Interviewer: A methionine on one of the target's helices sits among several binder side chains, so I want to start there. The target is a Bacteroidota response regulator with a CheY-like receiver domain and an HTH DNA-binding domain, possibly represented here by a single domain.

Target sequence: MSNPIKLFIVDDHQMLIEGIKSLLQDETTIKIVGTATTAELCKQFFIAQSADVVFMDINLPDMSGIDLTKFLIEKYPNLNIIALSTFTQGTYVRKMIENGAKGYLLKNASKFEILKAIETVKSGQKYLTPEAEEALKYEINLQKKLPKITKREKEVLILIVEGLTNNQIAEKLFISIDTVDSHRKNLYSKLNVNNTAMLIGFVNENKFLDS

Starting minibinder, 70 residues: MFDPEYDFAFRLFLGRFPKDPELYERFREAMRKYYELYMEYRRNGGENSEEERRRLEEAWREFREVLKEA

What surrounds that methionine?

Designer: It is the target's M15, contacted by binder residues A9, M31, Y34, W60 and F63, drawn from all three helices. Nearby, binder F8, L12 and F13 lie against the target's L16, G19, S22 and L23, while Y35, Y38 and R42 face its D12 and H13 loop. All structures and binding effects here are computed predictions, and none is measured.

Interviewer: What happens with R11E, in the binder's first helix?

Designer: The candidate ranks about level with the start, which remains the incumbent. R11 rests against target N108 and hydrogen-bonds to its backbone, whereas glutamate finds no lasting partner. That bond appears dispensable.

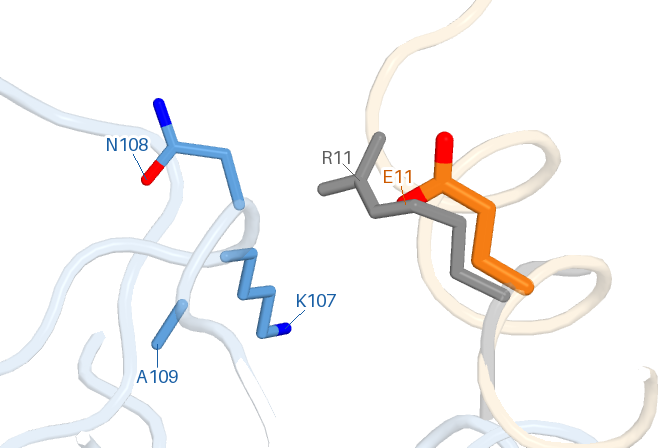
R11E beside target K107, N108 and A109, with the old side chain gray, the new one orange and target residues blue. In every panel, a dashed line is a polar contact in that particular model; the description keeps to bonds found in a majority of the models.

Interviewer: And Y34E, in the second helix?

Designer: The predicted effect is positive, making this the incumbent. Tyrosine lies against target M15. Glutamate keeps that contact and adds a hydrogen bond to target H13, plausibly because its carboxylate suits the histidine ring. Elsewhere, binder L67 reaches target E18, and binder A9 loses touch with M15.

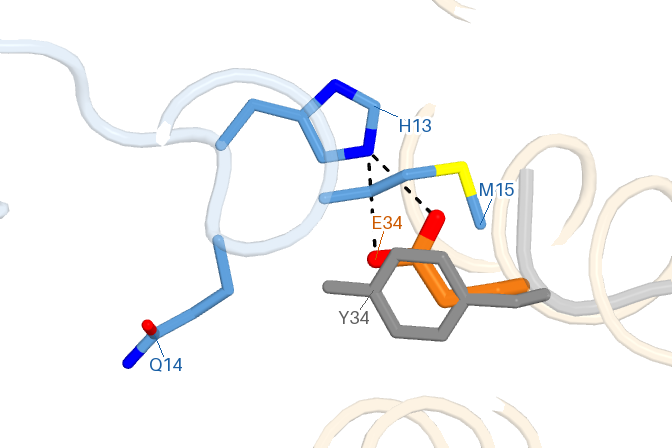
Y34E with target H13, Q14 and M15.

Interviewer: How does M31L fare in that same helix?

Designer: It ranks worse and is dropped. Both side chains touch target M15. Binder E5 gains a contact with target L16, while binder L67 loses E18. Branched leucine may fit this setting differently from flexible methionine, but the contacts offer no clear explanation.

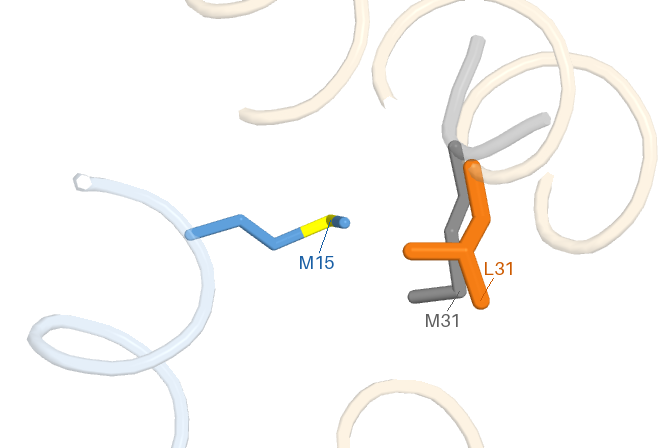
M31L next to target M15.

Interviewer: What about R42A, further along?

Designer: The predicted effect is neutral, so the incumbent stands. Alanine gives up arginine's salt bridge with target D12 and touches nothing steadily. Binder Y35 also loses target H13 and binder R16 loses its bond to target S22, while binder L12 gains target L16. The salt bridge seems to contribute little, as is common for charge pairs exposed to water.

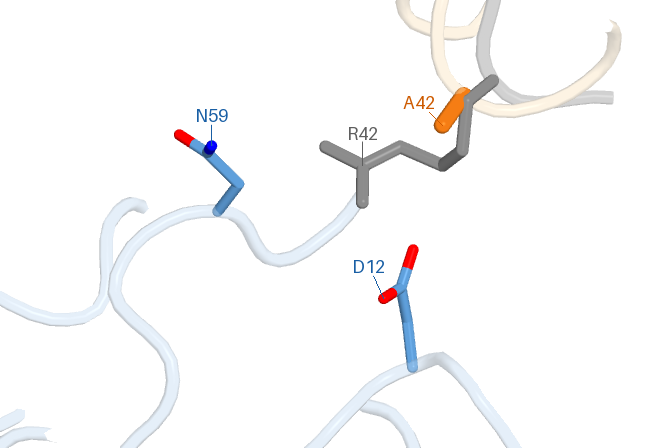
R42A with target D12 and N59.

Interviewer: Suppose the binder takes E34R?

Designer: That is strongly disfavored by the calculation, and glutamate stays. E34 bonds to target H13 and touches M15, but with arginine the binder has no reliable placement. I infer that a long, positive side chain is a poor match where a short hydrogen-bond acceptor fits.

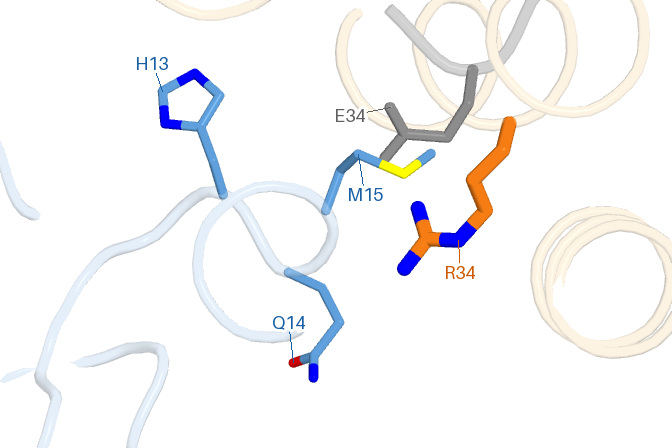
E34R with target H13, Q14 and M15.

Interviewer: Back in the first helix, what does L12Y do?

Designer: It ranks far worse and is discarded. Leucine lies against target G19 and L23, and with tyrosine the calculation cannot settle on a complex. Glycine leaves a shallow space on the target helix that may accept leucine but not a large ring.

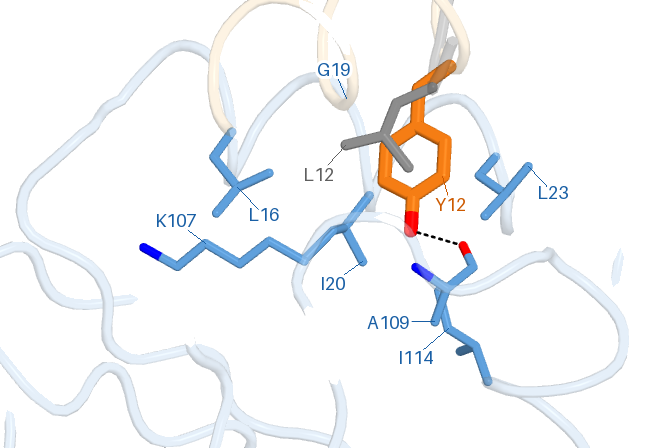
L12Y among target L16, G19, I20, L23, K107, A109 and I114.

Interviewer: How about R16S+Y38R+L67I together?

Designer: The predicted effect is strongly negative, and none is kept. In the incumbent, the binder's loop residue R16 bonds to target S22, its Y38 bonds to target D12 and lies against D12 and H13, and its third-helix L67 touches target E18. The candidate has no trustworthy binding geometry. Losing the tyrosine ring could matter, but the blame cannot be assigned to a single edit.

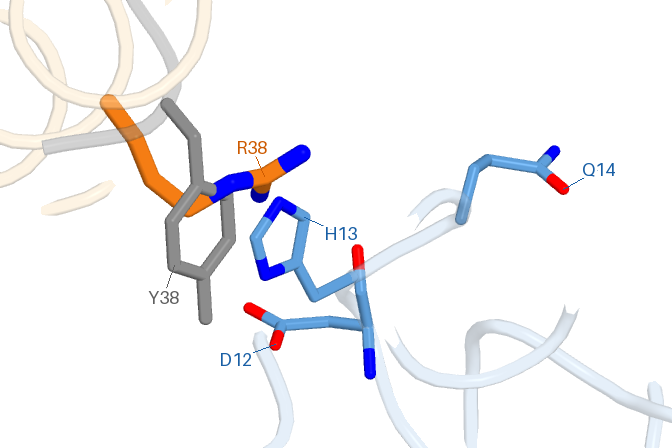
Y38R with target D12, H13 and Q14, the variant overlaid on the earlier design's pose.

Interviewer: What comes of A9I, in the first helix?

Designer: It ranks far better and becomes the incumbent. Alanine has no steady contact by this stage, whereas isoleucine reaches target M15 and L16, probably covering hydrophobic surface that a methyl group leaves open. The gain comes even though binder E5 loses its salt bridge to target K107, binder F8 loses target L84, and binder R16 loses its bond to target S22.

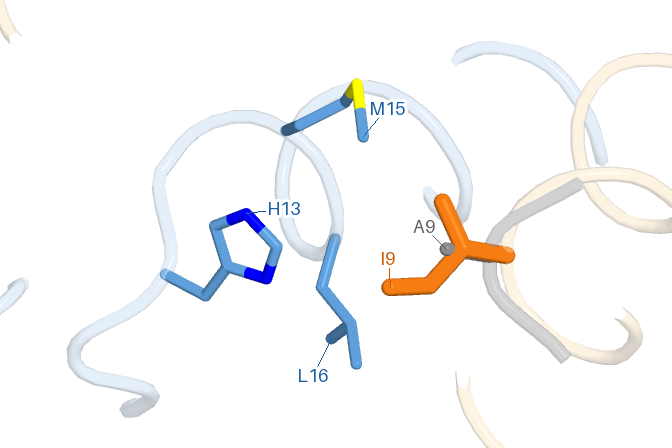
A9I with target H13, M15 and L16.

Interviewer: And L12V on that background?

Designer: The calculation disfavors it heavily, so leucine remains. Valine still touches target G19 and L23, but binder F13 loses target M15. Binder E5 picks up target H13 and K107 while approaching the like charge of target D11. Valine is shorter, branches near the backbone and is less suited to helices, so it may seat this helix differently.

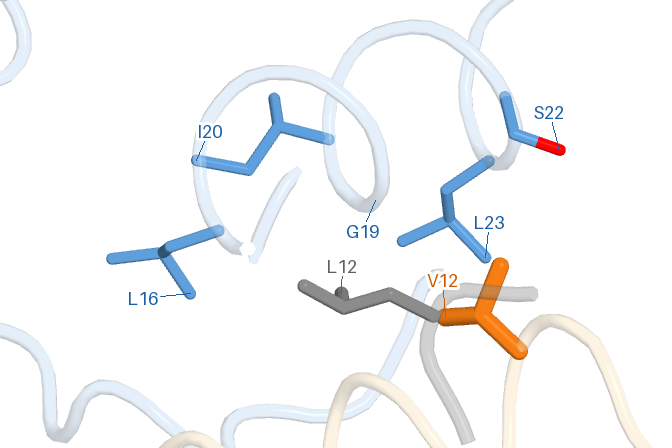
L12V with target L16, G19, I20, S22 and L23.

Interviewer: What does L67K do in the third helix?

Designer: The ranking is essentially unchanged, and the edit is not adopted. Lysine keeps leucine's contact with target E18 and adds a salt bridge. Binder R16 also engages the target's S22 backbone, Q25 and D26, while binder L12 loses target L23. The polar gains may be worth little, or may be offset by that loss.

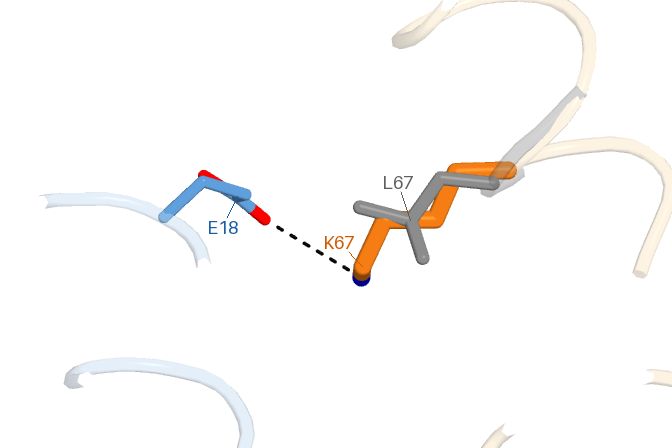
L67K beside target E18.

Interviewer: Where does L12T land?

Designer: It ranks far worse, leaving the incumbent in place. Threonine retains the contacts with target G19 and L23, yet binder E5 shifts as it does with valine, binder F13 again loses target M15, and binder L67 loses target E18. Taken with tyrosine and valine, this suggests the position needs leucine's particular size and shape.

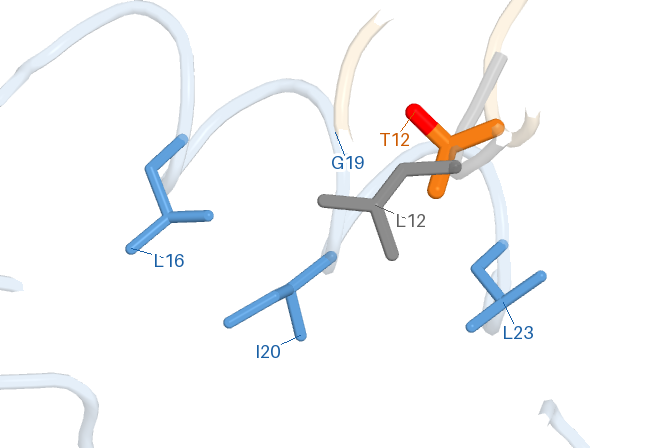
L12T with target L16, G19, I20 and L23.

Interviewer: And R16Y, in the loop after the first helix?

Designer: Its predicted effect is negative, so arginine is retained. R16 only grazes target S22 and Q25, while tyrosine lies against both and hydrogen-bonds to Q25. The contacts look richer, so they do not account for the outcome.

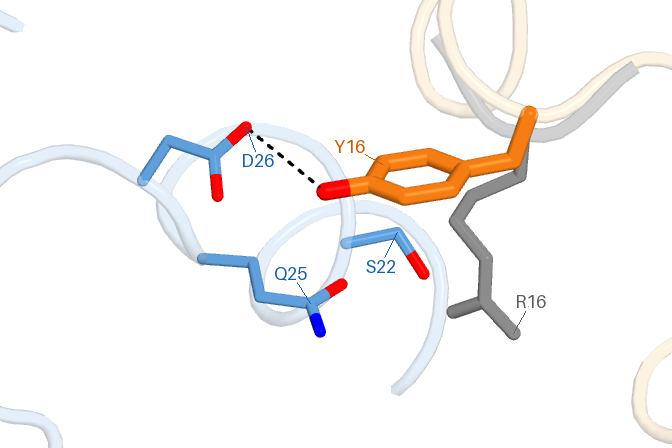
R16Y with target S22, Q25 and D26.

Interviewer: What is the result of I9Y?

Designer: It is neither favored nor disfavored, and isoleucine stays. Tyrosine keeps target M15 and L16, and also touches and bonds to target H13. Binder R11 gains a bond to the target's A109 backbone and binder E34 settles against H13, but binder R42 nears the like-charged target K107. Covering M15 and L16, which both side chains do, seems to be what matters.

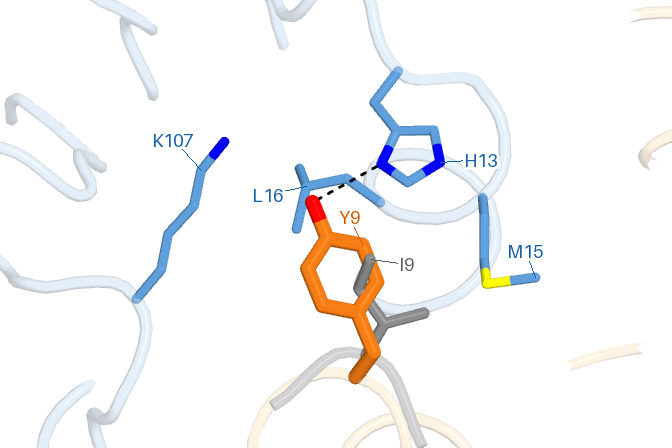
I9Y with target H13, M15, L16 and K107.

Interviewer: How does R11Y compare?

Designer: It ranks far below the incumbent and is set aside. Arginine's bond to the target's N108 backbone gives way to tyrosine touching target S110 and bonding to the K111 backbone. Across the interface, binder E34 loses its bond to target H13, and binder Y38 loses both its D12 bond and its H13 contact. Binder E5 moves toward target H13, K107 and the like-charged D11. Since glutamate is tolerated here on the starting design, I suspect the ring displaces the binder, and that losing arginine matters less.

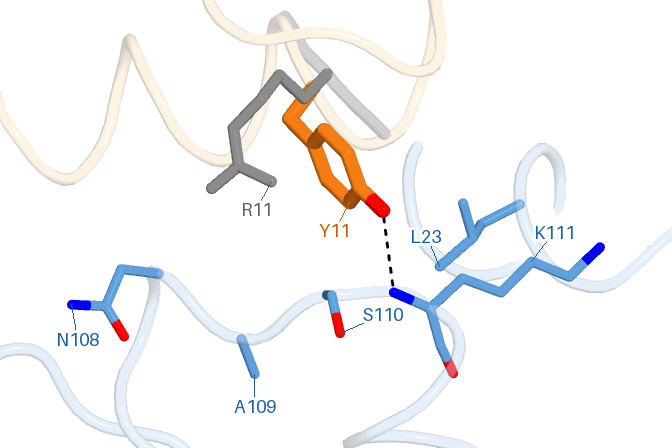
R11Y with target L23, N108, A109, S110 and K111.

Interviewer: What about M31L+E47P+W60F?

Designer: The combination is favored by the calculation and becomes the incumbent. Binder L31 still touches target M15, and F60, in the third helix, keeps tryptophan's contacts with target Q14, M15 and E18. Loop position 47 has no steady target contact either way, though proline could stiffen the loop. Binder I9 loses M15, and binder L67 loses E18. The packing around M15 may be rearranged, but no edit can claim the credit, and M31L alone ranks worse on an earlier background.

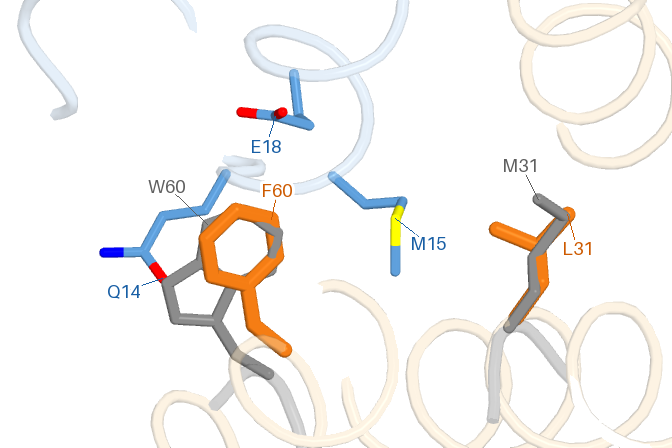
W60F and M31L with target Q14, M15 and E18.

Interviewer: Which design comes out best overall?

Designer: That one, carrying A9I+M31L+Y34E+E47P+W60F. It ranks far better than the start, with a confidently predicted interface.

Final sequence: MFDPEYDFIFRLFLGRFPKDPELYERFREALRKEYELYMEYRRNGGPNSEEERRRLEEAFREFREVLKEA

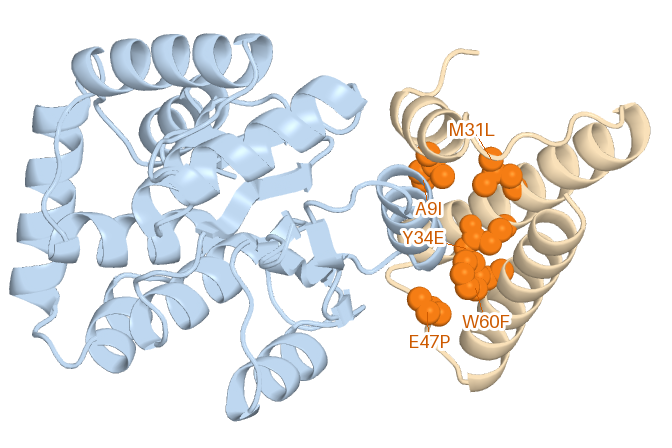
The whole final complex, with the target pale blue, the binder pale orange and side chains that differ from the start as orange spheres.

Interviewer: So what does this target want from a binder?

Designer: The predictions favor hydrophobic cover for its M15 and L16. In the final model, binder F13, L31, F60 and F63 surround M15, while F8 and I9 meet L16. Binder position 9 does well with a large side chain, isoleucine or tyrosine, and position 12 wants leucine against target G19 and L23. At the target's D12 and H13 loop, the favored design uses glutamate at binder position 34 alongside Y35 and Y38, although those tyrosines are never tested alone.

The predictions argue against tyrosine, valine or threonine at binder position 12, arginine at 34, and tyrosine at 11 or 16. Salt bridges from positions 42 and 67 make little computed difference, so a close fit appears to count for more than added charge pairs.